# Side-chain preferences in a minibinder for ribosomal protein bS6

The target is bS6, a protein of the small ribosomal subunit, from Candidatus Niyogibacteria. The sequence used here may represent only one domain.

Target sequence: MEKESDPRLYEISYLVKADDDQSAAVEAASVSGAIEKEHGIVTSQNSPVRKTLSYPVDGAKDGWWGWIKFMAKPEVLAAIEGELKEIKQIFRFSIFKINKADMAERPARKRRVVPVPPAEKTDIAEIDKKLEEMLGN

Starting binder, 83 residues: SEDEENVRIEFDEENDSLTISTPSGDLSLDDVIKILIKAFKKFKEELKKKQTWTIVMEPPKNIPPELMMEIMLRVEERVIYRQ

This is the structural model for those sequences.
Amino acid sequence: MEKESDPRLYEISYLVKADDDQSAAVEAASVSGAIEKEHGIVTSQNSPVRKTLSYPVDGAKDGWWGWIKFMAKPEVLAAIEGELKEIKQIFRFSIFKINKADMAERPARKRRVVPVPPAEKTDIAEIDKKLEEMLGN
Amino acid sequence: SEDEENVRIEFDEENDSLTISTPSGDLSLDDVIKILIKAFKKFKEELKKKQTWTIVMEPPKNIPPELMMEIMLRVEERVIYRQ
């Protein structure tokens, strides 16, 4: 057709309101469906994971966190955002632009399992502490 | 301070989305938190009116997306709801 930009790689991170694994999966499919409706191509995704929310959102104490990596032309990103905002069960979402270098993934570092490590629990506690320092003052 | 000069924080009223552009993904956890606090404070009233927020940004290299979501939720609660 007319000129269109080359597709780029994005990752959406989202949080949906749901009652259980099954309803969360329905909402996850709505998220991927919104991307595909705008001709994005989903390349990978997780099954949403239940998370306790930092504060109640719309009366809900839990949410279901998921991510989707997809390719889409940059000019349709706004339409994807619009489709996502029509899904009432989405509390929040973030779209990350993924660079080609990250996509190519060079295992130049010795990663270990990712020491996913340990640091994650500590990082969360450090986050709360830093927020008190930066805002509680 | 130098990070402030290279960081753009914009709000797109048509999509009700917050866009954060950083010069690189080599941000420390402190920098990410400070940037998010600044963004949420700057557009507090716009974000408060919406039931959801959308953030579009280049991901920090050393902070996984799940942790970014935790940071964003905690910043939102403290900046927008706690006062």
């Amino acid at each position: 057709m007319e000129k269109e930009s080359d597709p780029r790689l994005y990752e959406i991170s989202y949080l949906v309101k749901a009652d259980d694994d099954q309803s969360a999966a329905v909402e996850a499919a709505s998220v991927s469906g919104a991307i595909e409706k705008e001709h994005g191509i989903v390349t990978s995704q997780n099954s949403p994971v239940r998370k306790t929310l930092s504060y109640p959102v719309d009366g809900a104490k839990d949410g279901w966190w998921g991510w989707i990596k997809f390719m889409a032309k940059p000019e349709v990103l706004a339409a994807i955002e619009g489709e996502l905002k029509e899904i009432k069960q989405i509390f929040r979402f973030s779209i990350f632009k993924i660079n080609k270098a990250d996509m190519a993934e060079r295992p130049a570092r010795k990663r270990r399992v990712v020491p996913v490590p340990p640091a994650e629990k500590t990082d969360i506690a450090e986050i709360d502490k830093k927020l008190e320092e930066m805002l509680g003052n | 301070s130098e990070d402030e000069e290279n960081v753009r924080i914009e709000f797109d009223e048509e999509n009700d989305s917050l866009t954060i552009s950083t010069p690189s993904g080599d941000l420390s956890l402190d920098d990410v938190i400070k940037i998010l606090i600044k963004a949420f404070k700057k557009f507090k009233e716009e974000l408060k009116k919406k039931q959801t927020w959308t953030i579009v940004m280049e991901p920090p290299k050393n902070i996984p997306p799940e942790l970014m979501m935790e940071i964003m939720l905690r910043v939102e609660e403290r900046v927008i709801y706690r006062q």

The site combines the target's β-sheet, neighbouring helix and loop residues, and a helix near its C-terminus. In the starting design, the binder's third strand pairs with the target strand carrying Ile95 and Lys97. The binder's third helix lies between the sheet and the C-terminal helix, which its second helix also meets.

All structures here are modelled, so every effect on binding is a prediction, not a measurement. Each design carries one binder mutation and is compared with the current lead, initially the starting design. A mutation is carried forward only if it improves on that lead.

## 1. Leu73 to Phe

Changing Leu73 to Phe, in the third helix, brings a large predicted loss. Leucine rests against target Leu15, whereas the ring also reaches Tyr55, Val57 and Arg92. Meanwhile, binder Ser17 loses its hydrogen bond to target Glu81, and binder Glu66 its salt bridge to target Lys51. The ring may be too bulky, shifting the binder despite touching more of the target.

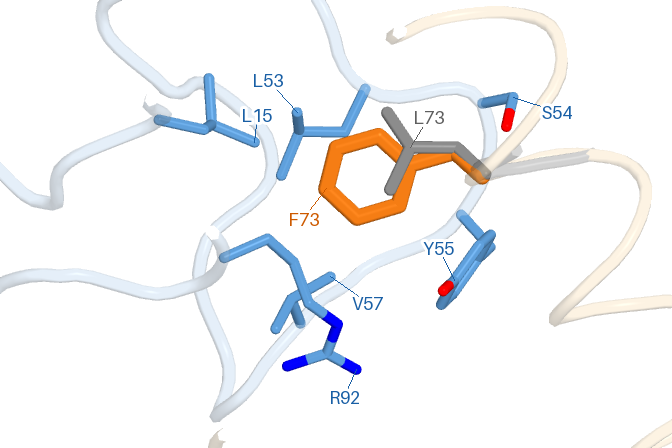
Leu73 to Phe near target Leu15, Tyr55, Val57 and Arg92, with the old side chain gray, the new one orange and target residues blue. Dashes in these pictures mark polar contacts in a single prediction; the text goes by what most predictions agree on, which may be fewer bonds.

## 2. Glu66 to Asp

Shortening Glu66 to Asp leaves predicted binding essentially unchanged. From the third helix, glutamate touches target Trp65 and forms a salt bridge with Lys51. Aspartate keeps only the Trp65 contact, so the bridge appears dispensable, at least while the negative charge remains.

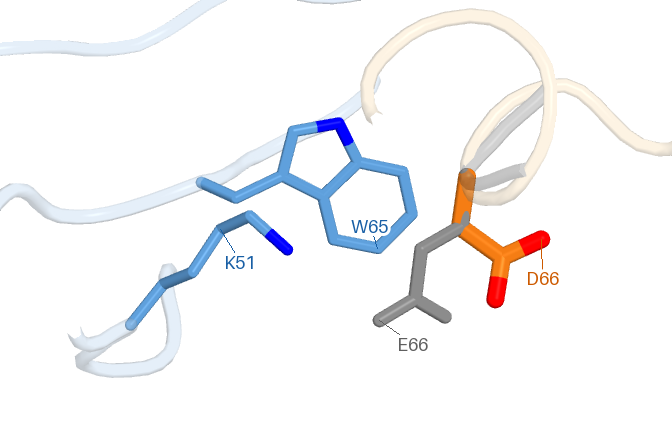
Glu66 to Asp beside target Lys51 and Trp65.

## 3. Trp53 to Phe

A predicted loss follows the mutation of Trp53 to Phe, in the loop before the third strand. Both rings lie against target Arg92, and binder Asp16 and Pro59 add contacts with target Lys85 and Lys97, respectively. These contacts do not explain the loss, although tryptophan's broader, more electron-rich ring generally makes a better partner for arginine.

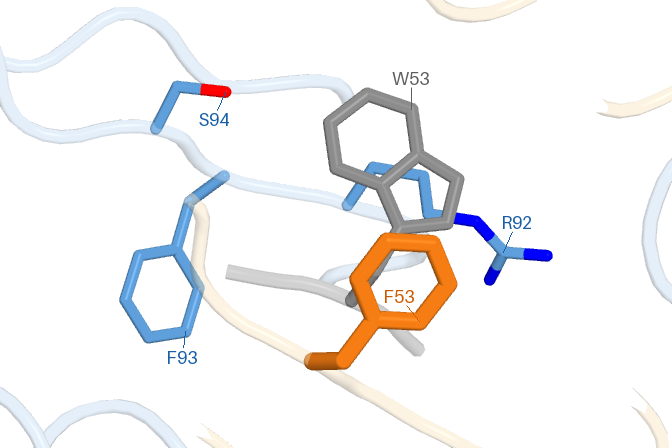
Trp53 to Phe with target Arg92, Phe93 and Ser94.

## 4. Glu77 to Val

Replacing Glu77 with Val causes a large predicted loss. Glutamate sits in the third helix against target Tyr55, but the valine design cannot be placed reliably on the target, so its contacts are unknown. A short, β-branched residue might weaken the helix or fail to cover the tyrosine.

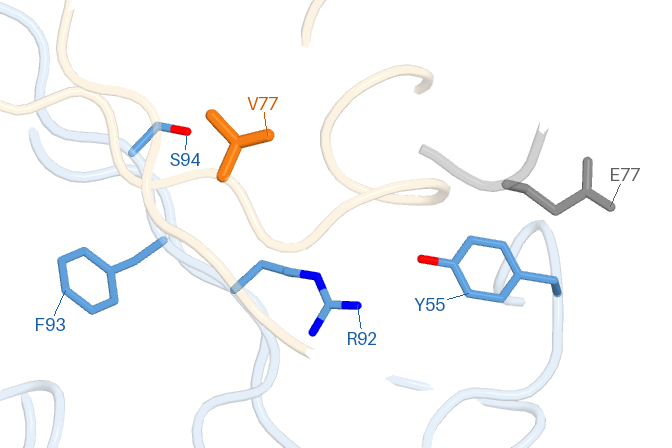
Glu77 to Val, overlaid on the earlier design's pose, near target Tyr55 and Arg92.

## 5. Thr52 to Lys

The mutation of Thr52 to Lys, in the loop before the third strand, yields a predicted gain. Threonine touches target Phe91, while lysine instead hydrogen-bonds to the backbone of Lys85, Ile87 and Ile90. Its amino group probably suits the carbonyl oxygens exposed where a target helix gives way to a loop. Although binder Thr54 loses contact with target Glu81, this design becomes the current lead.

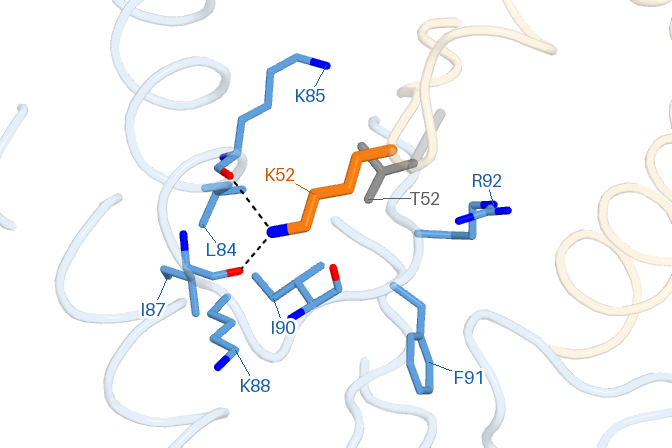
Thr52 to Lys among target Lys85, Ile87, Ile90 and Phe91.

## 6. Ser17 to Arg

With Ser17 changed to Arg in the second strand, the result is a predicted gain. Serine hydrogen-bonds to target Glu81; arginine lies along that side chain and forms a salt bridge, plausibly a better match for its charge. Binder Leu73 and Glu76 also come to rest against target Tyr55, which may contribute. The current lead now carries both Lys52 and Arg17.

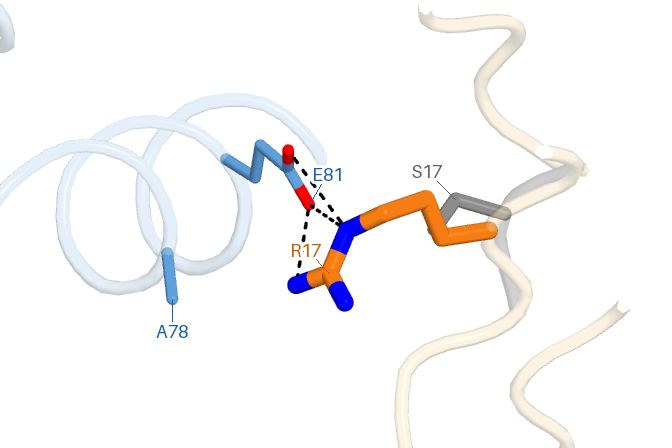
Ser17 to Arg beside target Ala78 and Glu81.

## 7. Glu70 to Asp

Converting Glu70 to Asp, in the third helix, gives a predicted loss. Both residues touch target Ile124, aspartate adds a salt bridge with Lys51, and binder Arg74 draws closer to target Asp128. Nothing in these contacts accounts for the loss. One possibility is that aspartate's weaker preference for helices outweighs the new ion pair.

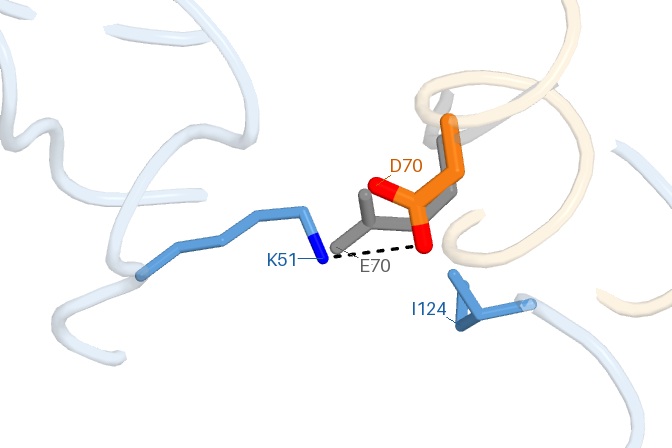
Glu70 to Asp with target Lys51 and Ile124.

## 8. Pro65 to Ser

Exchanging Pro65 for Ser, early in the third helix, has no clear predicted effect. Proline only grazes target Glu11, Ser13, Trp65 and Phe96, whereas serine hydrogen-bonds to Glu11 and rests against Phe96. New hydrogen bonds also reach target Glu81 and Lys85, but binder Arg78 and Val79 lose contact with target Leu135. These changes may offset one another, and proline is retained.

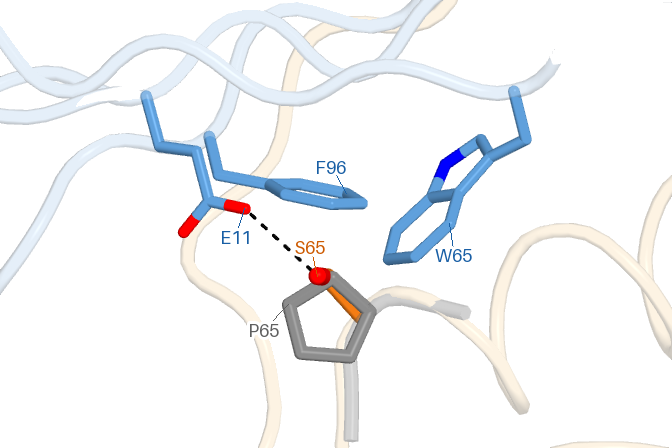
Pro65 to Ser near target Glu11, Trp65 and Phe96.

## 9. Glu66 to Thr

A large predicted loss accompanies the change of Glu66 to Thr. Threonine keeps the contact with target Trp65, which binder Glu70 and Leu73 now also touch, but gives up the Lys51 salt bridge. Since aspartate lost that bridge without penalty in design 2, the likelier causes are removal of the negative charge or β-branching within the helix.

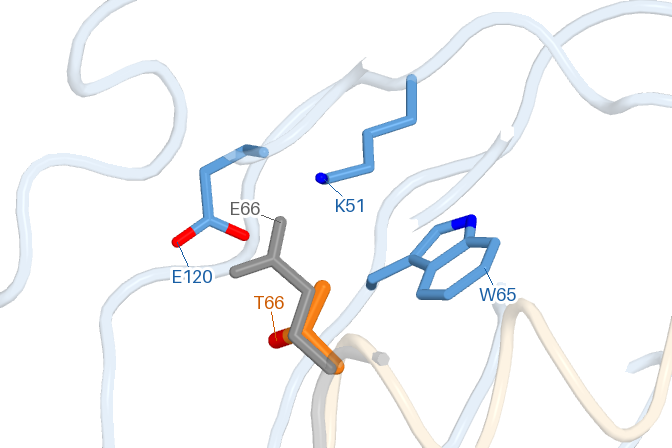
Glu66 to Thr with target Lys51, Trp65 and Glu120.

## 10. Gln83 to Ile

Mutating the binder's last residue, Gln83, to Ile produces a predicted loss. Neither side chain engages the target consistently. Elsewhere, binder Leu73 gains a backbone hydrogen bond with target Tyr55, while binder Glu76 and Arg78 loosen against target Tyr55 and Leu135, respectively. Any effect is presumably indirect, and the contacts leave its origin unclear.

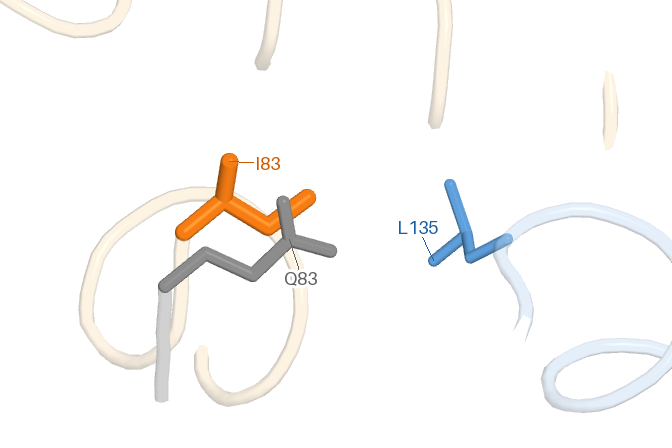
Gln83 to Ile, shown with target Leu135.

## 11. Ile33 to Val

Trimming Ile33 to Val, in the second helix, leads to a predicted loss. Isoleucine spans target Lys130, Leu131 and Met134, but valine reaches only Met134. Binder Asp30, Glu76 and Arg78 also lose close contacts, with target Met134, Tyr55 and Leu135 in turn. Isoleucine's extra carbon probably helps fill the space against the target's C-terminal helix.

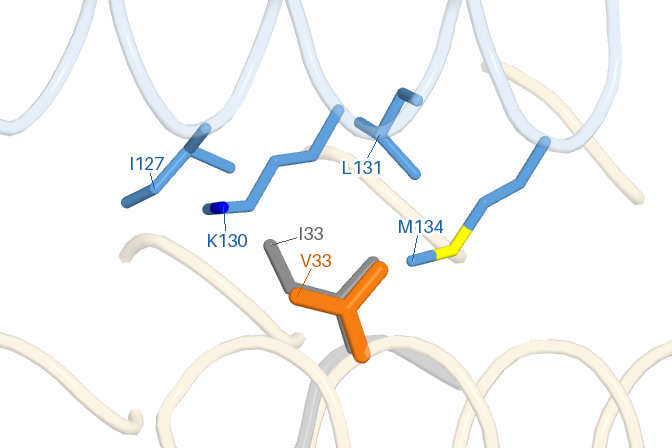
Ile33 to Val facing target Lys130, Leu131 and Met134.

## 12. Tyr81 to Asn

For Tyr81 to Asn, late in the third helix, the outcome is a predicted loss. The binder's tyrosine lies against target Tyr55, which the small, polar asparagine hardly reaches. Binder Arg74 and Val75 also part from target Ser54 and Leu131, respectively. The aromatic contact may therefore help seat this end of the helix.

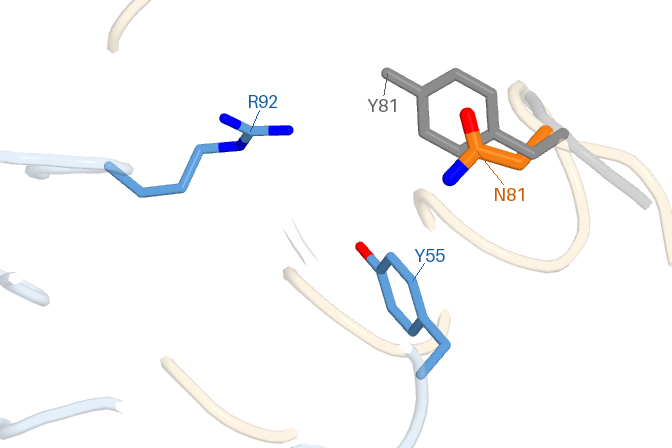
Tyr81 to Asn near target Tyr55 and Arg92.

## 13. Leu29 to Lys

Predicted binding holds roughly steady when Leu29, in the second helix, becomes Lys. Leucine touches target Glu126 and Lys130, whereas lysine forms salt bridges with Asp123 and Glu126. Binder Arg74 also settles against target Ile127 and Asp128. This polar patch seems to accept nonpolar contact and charge pairing about equally, and the current lead keeps leucine.

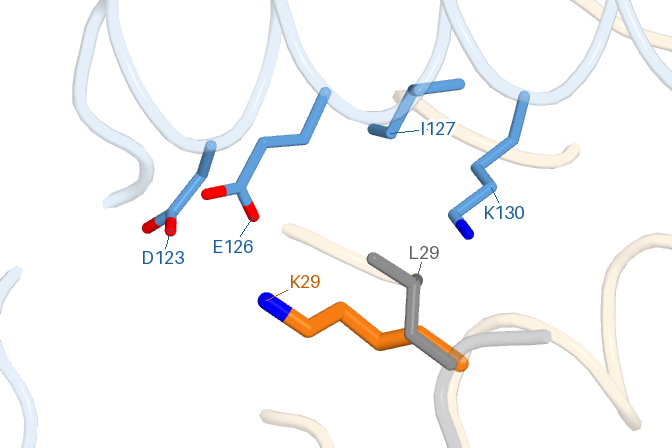
Leu29 to Lys with target Asp123, Glu126 and Lys130.

## 14. Lys52 to Arg

Substituting Arg for Lys52 results in a large predicted loss, even though the charge is preserved. Lysine hydrogen-bonds to the target backbone at Lys85, Ile87 and Ile90. Arginine trades the Lys85 bond for one to Lys88 and leans against both target lysines. Its broad, flat guanidinium group may fit this loop less well than a compact amino group, though the contacts alone do not explain so large an effect.

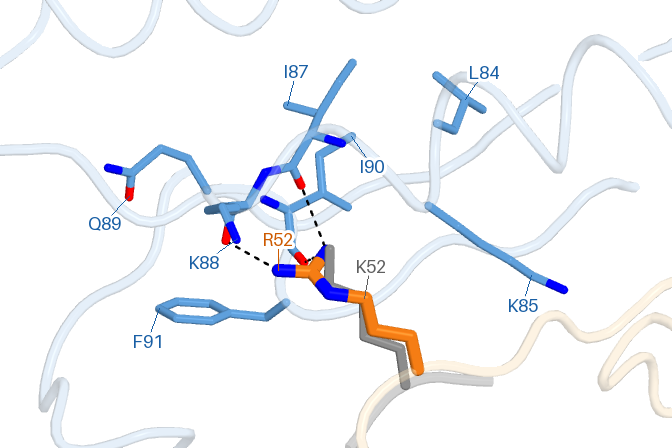
Lys52 to Arg among target Lys85, Ile87, Lys88 and Ile90.

## 15. Ile71 to Leu

The swap of Ile71 for its isomer Leu incurs a large predicted loss. Both touch target Ile127 from the third helix, and the only contact lost is that of binder Glu76 with target Tyr55. So small a difference hardly explains the outcome. Branching geometry may matter here, either against the target or within the binder.

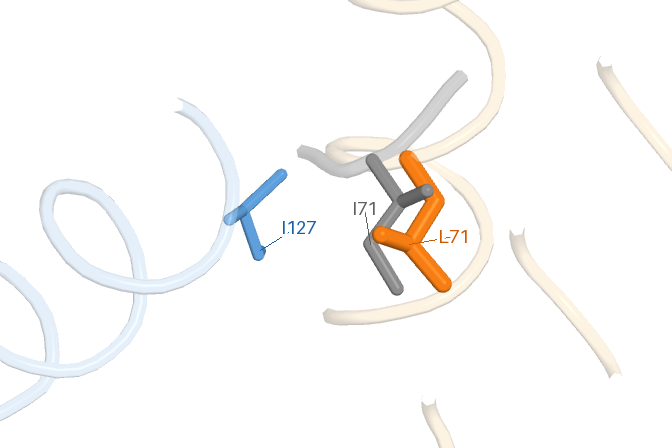
Ile71 to Leu beside target Ile127.

## 16. Arg74 to Thr

Turning Arg74 into Thr, midway along the third helix, carries a large predicted loss. Arginine touches target Ser54 and Ile124 and forms a salt bridge with Asp128, while threonine meets only Leu131. Binder Leu29, Thr54 and Val56 also lose contacts, with target Lys130, Ile95 and Lys97, respectively. Arginine's reach and charge probably help link the target's loop and C-terminal helix.

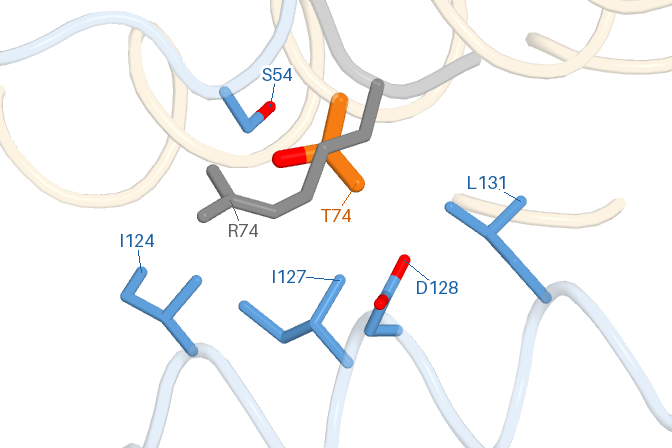
Arg74 to Thr with target Ser54, Ile124, Asp128 and Leu131.

## 17. Arg78 to Met

One helical turn further on, changing Arg78 to Met gives a large predicted loss. Methionine preserves the contacts with target Leu131, Glu132 and Leu135 but cannot form arginine's salt bridge to Glu132. Binder Thr54 also slips from target Ile95. With local packing intact, the missing charge is the most likely cause.

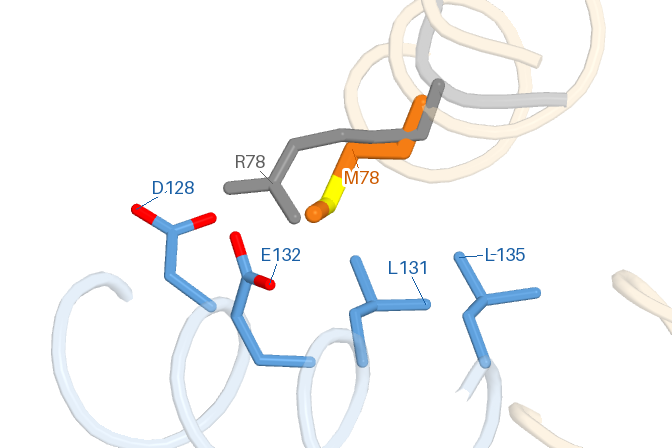
Arg78 to Met against target Leu131, Glu132 and Leu135.

## What the target wants from a binder

The best overall is design 6, combining Thr52 to Lys with Ser17 to Arg. It shows a large predicted gain over the start, and its interface is modelled with confidence.

Final sequence: SEDEENVRIEFDEENDRLTISTPSGDLSLDDVIKILIKAFKKFKEELKKKQKWTIVMEPPKNIPPELMMEIMLRVEERVIYRQ

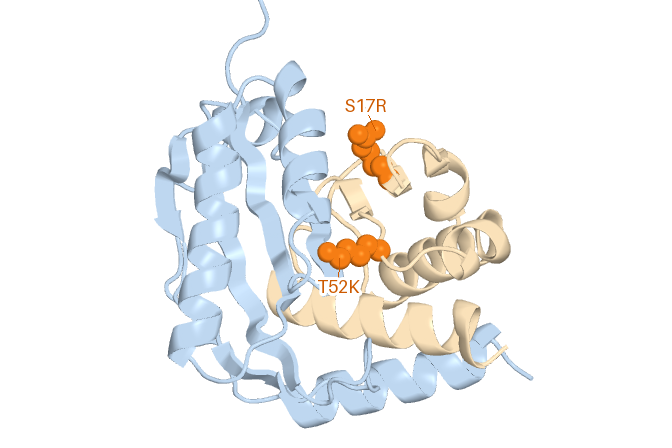
The final complex, with the target pale blue, the binder pale orange and the mutated Arg17 and Lys52 side chains as orange spheres.

The predictions favor well-placed positive charges on the binder: Lys52 at the backbone of the target loop following Lys85, and Arg17, Arg74 and Arg78 opposite target Glu81, Asp128 and Glu132, respectively. These surround a backbone pairing between binder Ile55 and Met57 and the target strand, which is retained in the final design but never tested directly.

At the nonpolar contacts, the predictions favor specific shapes: binder Ile33 and Ile71 against the target's C-terminal helix, Leu73 against target Leu15, and the rings of Trp53 and Tyr81 against target Arg92 and Tyr55. Binder position 66 accepts either acidic residue, glutamate is preferred at 70 and 77, and positions 29 and 65 tolerate the alternatives tried.

The changes to avoid, on these predictions, are removing charges from the binder's third helix, enlarging Leu73, and shrinking Ile33 or the aromatic residues. Even conservative mutations such as Lys52 to Arg and Ile71 to Leu bring large predicted losses, and an added contact or salt bridge does not by itself assure a predicted gain.